The binder covers a patch of a protein-tyrosine-phosphatase where a tyrosine and a phenylalanine sit side by side on a helix, near loops bearing a tryptophan and a leucine and among several charged residues.

Target sequence: MVQSVLMVCLGNICRSPTAEAVLRRMAADAGLRLQVDSAGTGGWHVDKPPHPPAIRAAAARGYDLSALRARQVTERDFSRFDLIVAMDRDNLATLERLRPAGSGARLRLLLDYAGAACGGEVPDPYFTGDYETALDLIEAGCAGLVEALRRGCATQPQ

Starting sequence of the 90-residue minibinder: RPVRREDLEEVVKELEKLRELFEKFGLPSMWNPLEDGLEDFLNGMSQRNAYEYFTNSIKQLRRVAKAKGLKPFDERLEDLRKAVERAFGQ

In silico complex, binder last:
């Protein structure tokens, strides 16, 4: 049973802190007791708050990111979290390379939970400038993830 | 290997060319990651972290430019990549 989820993107200032807040909200609304955190595959934003446009876009939908601070994924995350969810395939590839032998965490792509957007990626708004599209996709992926968690099938293929 | 002043100056020149190109195409927000990286380096980011940051940022900007059909950016981003390699590479 999945009880802990780590949301991962490149910098941990736009996509993954948004996904953390969205998933935490949706899981709570669904009555799930879920530990949620986020981290980045890159380490150059460590200790920075989320990027201001990401904070504003999330706040406009009722998600408060302002207290979150960026951190880098470590090998210990693979034993501390049951499920690690990547925003894009570059994130996923980096996680596969970092994964310690014998670790139990399952690695998944967020939009694999999103039905019609299955197999897609959440674009990085730090580079695209499009925070609304990223947030739409994050909400879709997190809604599907919550449903998979409720059914006990979050770590199963499609 | 320490960053040489001349190599850093070349990175700055290539960054300014890209800034002008982003503004010309109405995409000034795409410049922000490159400006952030330069500022962070000048404020103490390590040479290794700067190399990784710029290398990843250029990769991502090439993806965005390709998706938007922005052919002139590919050559400018390649010029920047070469300058970054010379300045921050080993």
């Amino acid at each position: 049973m999945v009880q802990s989820v780590l949301m991962v993107c490149l910098g941990n200032i736009c996509r993954s802190p948004t996904a953390e807040a969205v998933l935490r909200r949706m899981a709570a609304d669904a009555g799930l007791r879920l530990q949620v955190d986020s981290a980045g595959t890159g380490g150059w934003h460590v200790d920075k708050p989320p990027h201001p446009p990401a904070i504003r876009a999330a706040a406009a939908r009722g998600y408060d990111l302002s207290a979150l601070r960026a951190r880098q994924v470590t090998e210990r995350d693979f034993s501390r979290f049951d499920l690690i969810v990547a925003m894009d395939r570059d994130n996923l590839a980096t996680l596969e390379r970092l994964r310690p032998a014998g670790s139990g965490a399952r690695l998944r792509l967020l939009l694999d939970y999103a039905g019609a957007a299955c197999g897609g990626e959440v674009p990085d708004p730090y580079f695209t400038g499009d925070y609304e599209t990223a947030l739409d996709l994050i909400e879709a992926g997190c809604a599907g993830l919550v449903e998979a968690l409720r059914r006990g099938c979050a770590t199963q293929p499609q | 290997r320490p960053v040489r002043r001349e190599d850093l100056e070349e990175v700055v020149k290539e960054l300014e060319k890209l800034r002008e190109l982003f503004e010309k195409f109405g995409l000034p927000s795409m410049w922000n990651p490159l400006e952030d990286g330069l500022e962070d380096f000048l404020n103490g980011m390590s040479q290794r972290n700067a190399y990784e940051y710029f290398t990843n940022s250029i990769k991502q900007l090439r993806r965005v430019a390709k998706a938007k059909g922005l052919k002139p950016f590919d050559e400018r981003l390649e010029d920047l990549r070469k300058a970054v390699e010379r300045a921050f590479g080993q």

Every structure and binding outcome here is a computed prediction, and none comes from an experiment. Each mutant is compared with the parent sequence, meaning the best design so far. Substitutions are always in the binder, and target residues are identified as such.

Does M30->Q loosen the binder's hold on the target? No, the predicted hold is about the same. In helix 2, M30 only grazes target F127. Glutamine rests against target T128 and hydrogen-bonds to its backbone, and binder V64 also reaches that threonine. The added contacts bring no clear benefit, so M30 stays.

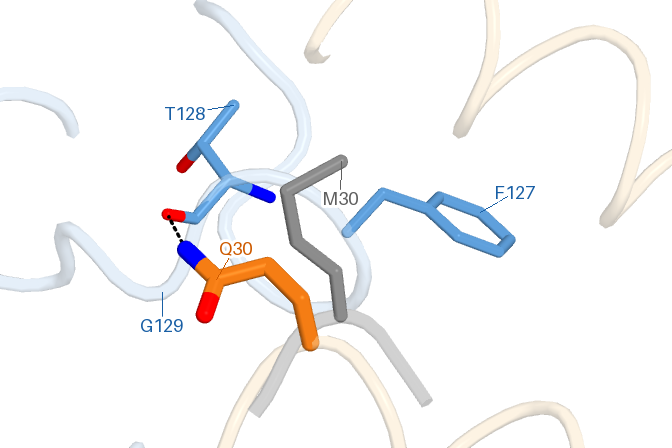
M30->Q near target F127, T128 and G129, with the old side chain gray, the new one orange and target residues blue. These views use one predicted model apiece and draw its polar contacts as dashes; the text follows the consensus of the predictions, so the two can differ.

Does P33->W affect how the binder binds? It seems to: predicted binding weakens greatly. P33, in helix 2, lies against target Y126 and F127. The mutant cannot be placed reliably on the target, so its contacts are unknown, but tryptophan may be too large for the space proline fills.

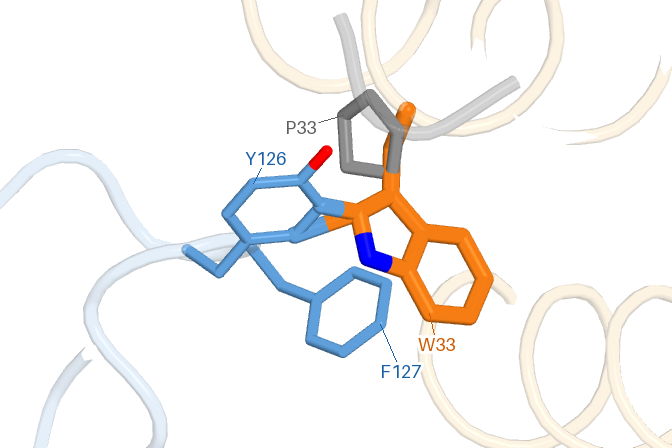
P33->W beside target Y126 and F127.

Does Q60->D weaken or strengthen binding? It weakens it, by prediction. Q60, in helix 3, leans on target F127, and the mutant yields no trustworthy bound structure. A shorter, negatively charged side chain is plausibly a poor neighbor for that nonpolar ring.

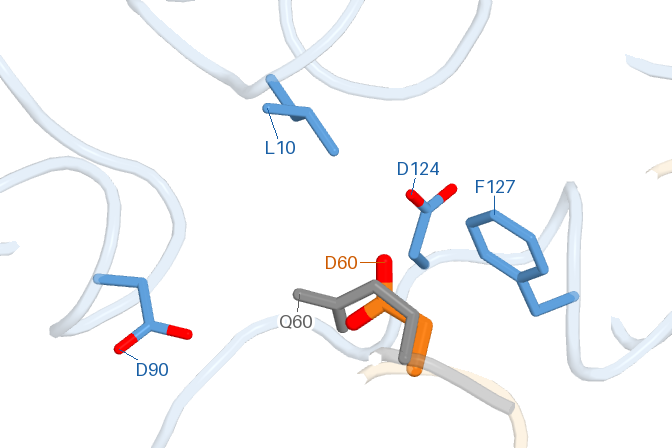
Q60->D with target L10, D90, D124 and F127.

Does the S57->F mutant bind less or more avidly than the parent sequence? Far less avidly, as modelled. The small S57 of helix 3 sits against target F127. Phenylalanine might seem a natural partner for another ring, but no dependable binding arrangement emerges, perhaps for lack of room.

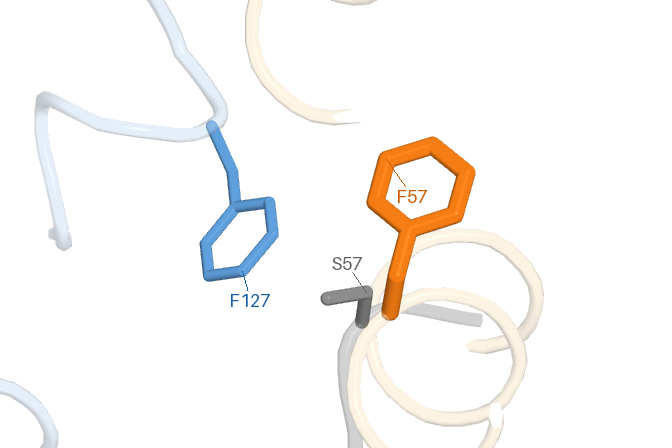
S57->F beside target F127.

Does K59->Y hurt binding? No, it is predicted to help. K59, in helix 3, forms a salt bridge with target D90, which tyrosine only brushes, while binder V64 gains contact with target T128. Exposed salt bridges often contribute little because water competes for both charges, though these contacts do not fully explain the gain. Y59 joins the parent sequence.

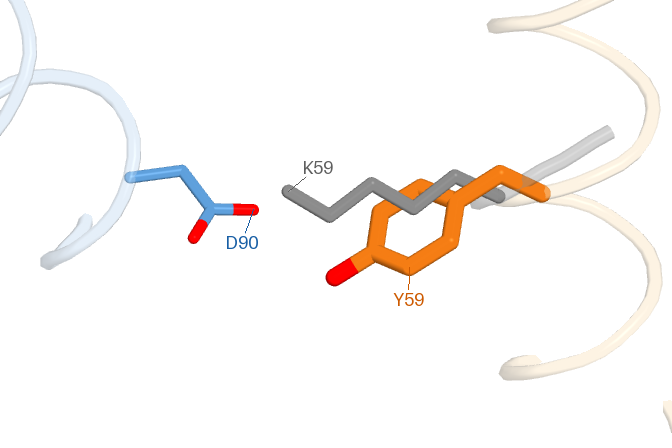
K59->Y beside target D90.

Suppose you might order the mutant with E52->R and L61->Y: does it bind better or worse than the parent sequence? Much worse, by prediction. Both positions are in helix 3. E52 rests on target W44, a contact arginine mostly gives up, while tyrosine keeps leucine's contact with target F127. Gains elsewhere, including a salt bridge from binder R63 to target E121, do not compensate. This pair alone cannot show which substitution is responsible, and neither is kept.

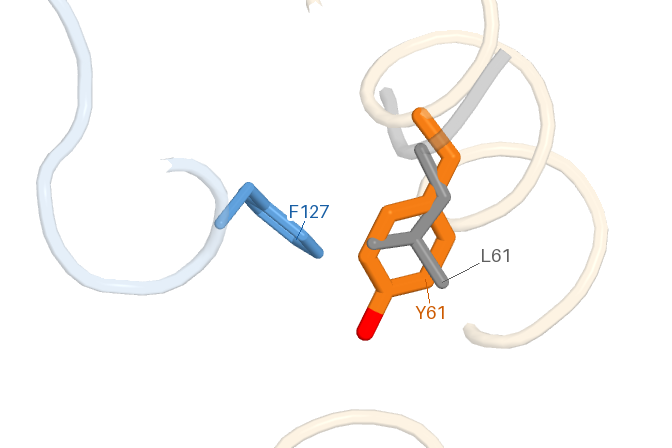
L61->Y, one of the paired substitutions, beside target F127.

May I ask whether N56->Q with R63->K reduces the hold on the target? No, the predicted hold becomes firmer. In helix 3, N56 touches target W44, and the longer glutamine reaches target L10 as well. Lysine preserves arginine's salt bridge to target D90. Binder Y59 now settles against target D90, and binder Q60 against target L10. Broader packing may explain the gain, though the credit cannot be divided. Both enter the parent sequence.

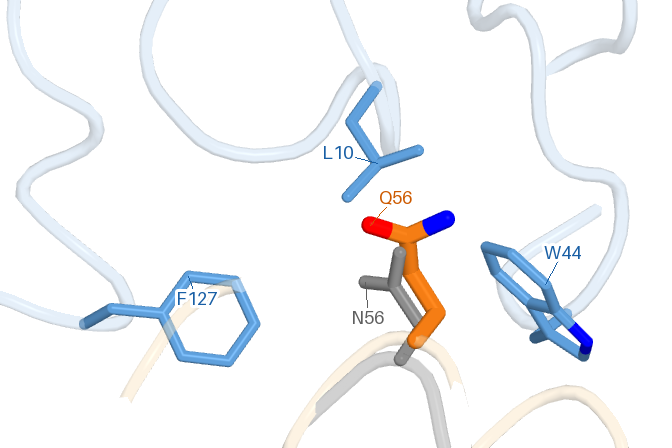
N56->Q among target L10, W44 and F127.

Can you tell me whether L61->Y alone affects binding? It doesn't appear to in the prediction. Either side chain lies against target F127, and new contacts from binder M30 to target F127 and T128 make no clear difference. L61 stays. This points toward E52->R as the trouble in the earlier pair, although the parent sequence has since changed.

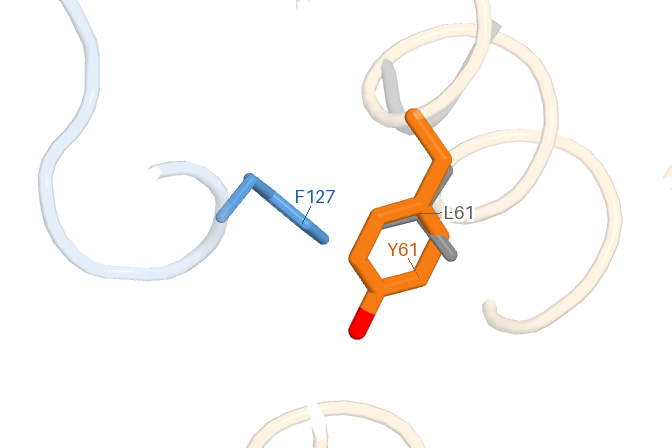
L61->Y beside target F127.

Do M45->F and Q60->N together weaken or strengthen binding? They weaken predicted binding sharply. M45, in a loop, scarcely meets target W44, whereas phenylalanine lies against it. The shorter asparagine at position 60 keeps target F127 but no longer reaches target L10. Shortening would fit the result for Q60->D, but the phenylalanine could also be at fault. Both are dropped.

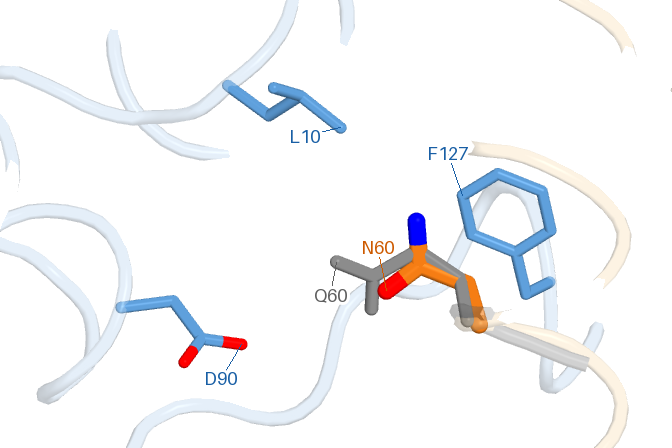
Q60->N with target L10, D90 and F127.

Does the mutant with P33->R and V64->Q bind less or more avidly than the parent sequence? Far less avidly, as computed. Arginine keeps proline's contacts and hydrogen-bonds to the backbone of target Y126, but binder D36 loses its hydrogen bond to that residue. In helix 3, V64 rests on target F127 and T128, whereas glutamine merely skims the latter. Binder Q60 also loses target L10. Either substitution could be costly, and neither is retained.

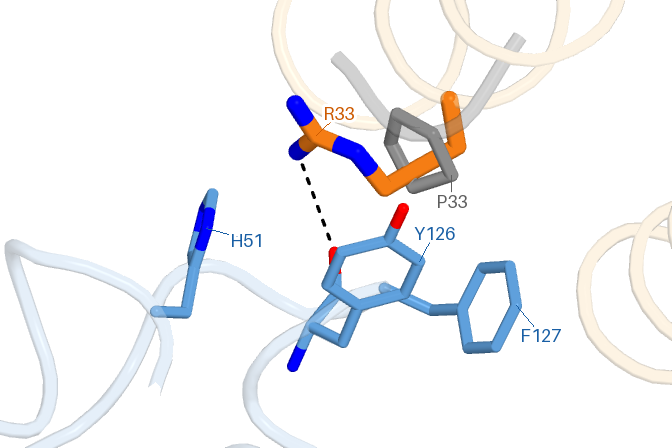
P33->R near target H51, Y126 and F127.

Does P33->Y hurt binding? Yes, it hurts predicted binding badly. Like arginine, tyrosine touches target Y126 and F127 and hydrogen-bonds to the backbone of the former, and again the bond from binder D36 disappears. With no second substitution involved, this suggests that bulk at position 33 disturbs the fit around target Y126.

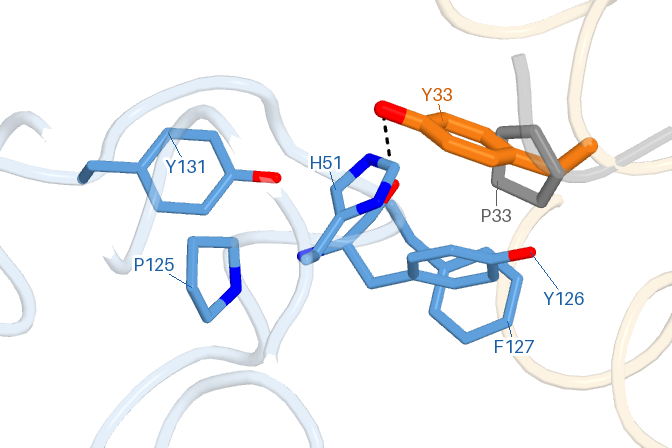
P33->Y among target H51, P125, Y126, F127 and Y131.

If you ordered the Y53->M mutant, should you expect better or worse binding than from the parent sequence? Neither; the prediction is about the same. Y53, in helix 3, lies against target W44 and hydrogen-bonds to target Y126. Methionine keeps only the packing, so the hydrogen bond appears dispensable. Y53 stays.

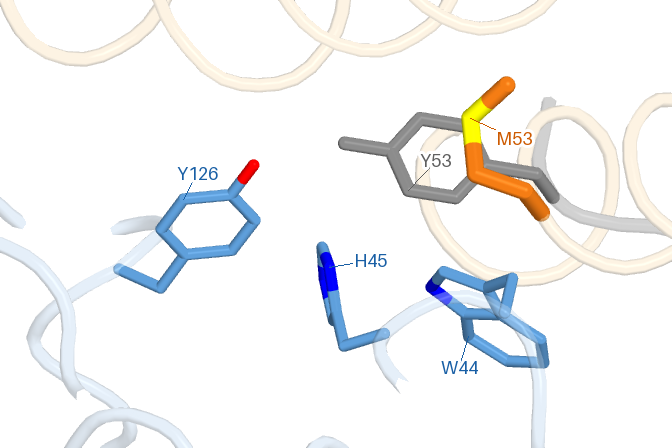
Y53->M with target W44, H45 and Y126.

Does W31->A reduce how well the binder holds on? No, the modelled hold becomes firmer. Neither tryptophan nor alanine at this helix 2 position makes a consistent contact with the target, so the contacts do not explain the result. An indirect effect on the binder's own helices is possible. A31 joins the parent sequence.

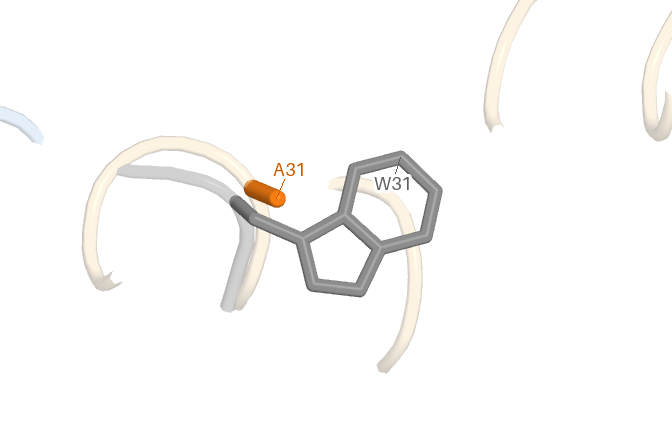
W31->A, with no target residue close enough to be drawn.

Do M30->Q and P33->A together affect binding? They seem to: predicted binding weakens. Where methionine grazes target F127, glutamine packs against it and hydrogen-bonds to the backbone of target F127 and T128. Alanine retains proline's aromatic neighbors, but binder Q60 loses target L10. Since M30->Q was neutral in an earlier parent sequence, losing proline is the likelier cause. Neither is kept.

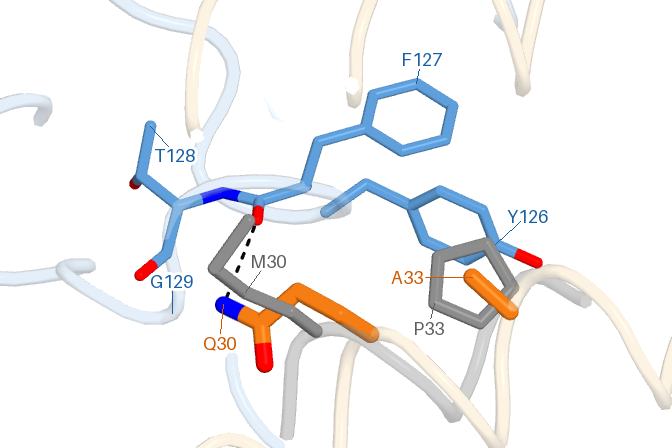
P33->A and M30->Q near target Y126, F127, T128 and G129.

Does Y59->K weaken or strengthen binding? It is predicted to weaken it. In the current parent sequence, Y59 both rests against target D90 and hydrogen-bonds to it, while the restored lysine hardly reaches it. A new salt bridge from binder K63 to target E121 does not make up the difference. Tyrosine is thus favored in both backgrounds, and it stays.

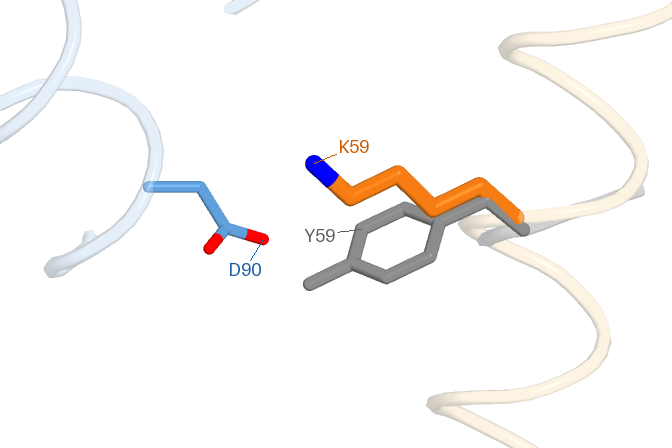
Y59->K beside target D90.

Would the S57->E mutant bind less or more avidly than the parent sequence? Much less avidly, by prediction. Glutamate still touches target F127, and binder M30 and Y53 gain contacts, but binder E52, Y59 and V64 lose their packing on target W44, D90 and T128, respectively. A larger, charged side chain here seems to unsettle helix 3 along its length.

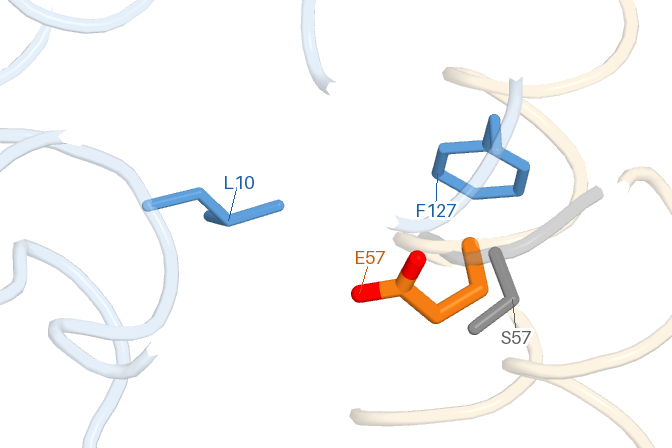
S57->E with target L10 and F127.

Does P33->S hurt binding? Yes, predicted binding suffers, though less than with tyrosine. Serine touches target Y126 and F127 just as proline does, so the contacts offer no explanation. Proline's rigid, nonpolar ring may suit those aromatic side chains better, or may help shape helix 2.

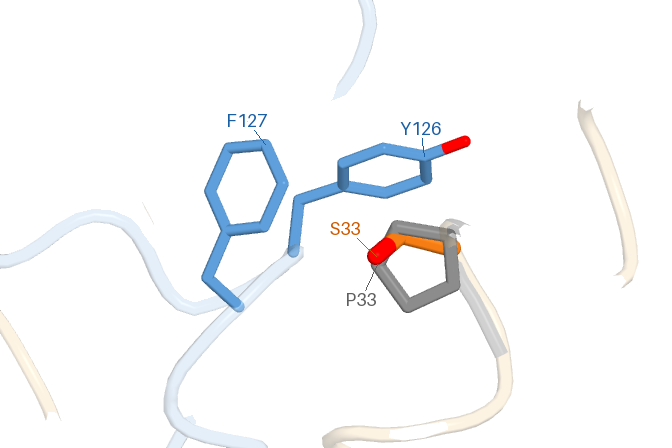
P33->S beside target Y126 and F127.

If you are weighing an order for Q56->D with S57->I, does that mutant bind better or worse than the parent sequence? Worse; predicted binding drops steeply. Aspartate keeps target W44 but loses target L10, while isoleucine, like serine, meets target F127. Binder E52 and V64 part from target W44 and F127, respectively, and binder Y53 loses its hydrogen bond to target Y126. Crowding at position 57 would fit the other mutants there, but the aspartate may share the blame. Neither is kept.

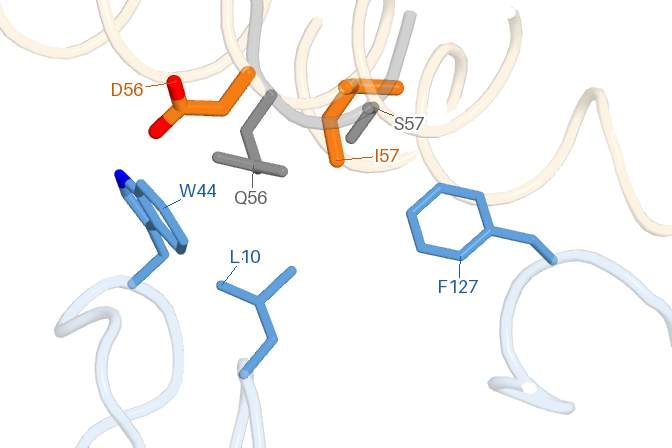
Q56->D and S57->I among target L10, W44 and F127.

The best design overall carries W31->A, N56->Q, K59->Y and R63->K. It is predicted to bind far better than the starting design, and its interface is modelled with confidence.

Its sequence: RPVRREDLEEVVKELEKLRELFEKFGLPSMANPLEDGLEDFLNGMSQRNAYEYFTQSIYQLRKVAKAKGLKPFDERLEDLRKAVERAFGQ

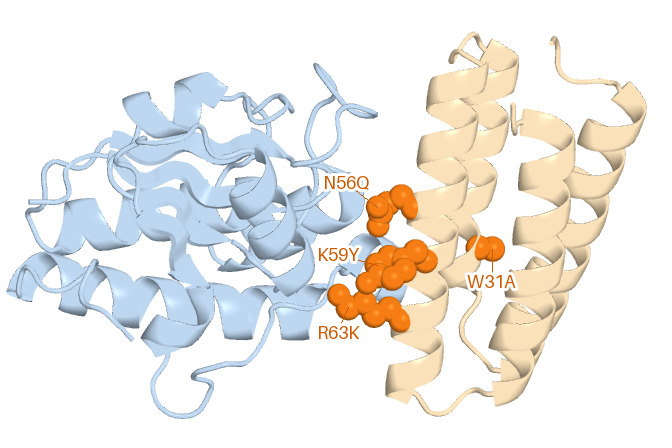
The whole final complex, with the target pale blue, the binder pale orange and the side chains that differ from the start as orange spheres.

The predictions favor a binder that fits closely around target F127, using P33 from helix 2 and S57, Q60, L61 and V64 from helix 3. Position 33 does best as proline, position 57 as the small serine, and position 60 as glutamine, while position 61 accepts leucine or tyrosine. Target W44 is covered by binder E52, Y53 and Q56, with methionine an adequate stand-in at 53, and the glutamines at 56 and 60 are long enough to reach target L10.

Around this core, the favored design meets target D90 with tyrosine at 59 and a positive side chain at 63. It keeps the hydrogen bond from binder D36 to target Y126 and the salt bridge from binder D40 to target K48, though neither aspartate was varied. Away from the contacts, alanine is preferred to tryptophan at 31. The predictions argue against replacing P33, especially with anything bulky, against enlarging S57, and against lysine at 59. More tentatively, they disfavor shortening Q60 or placing arginine at 52.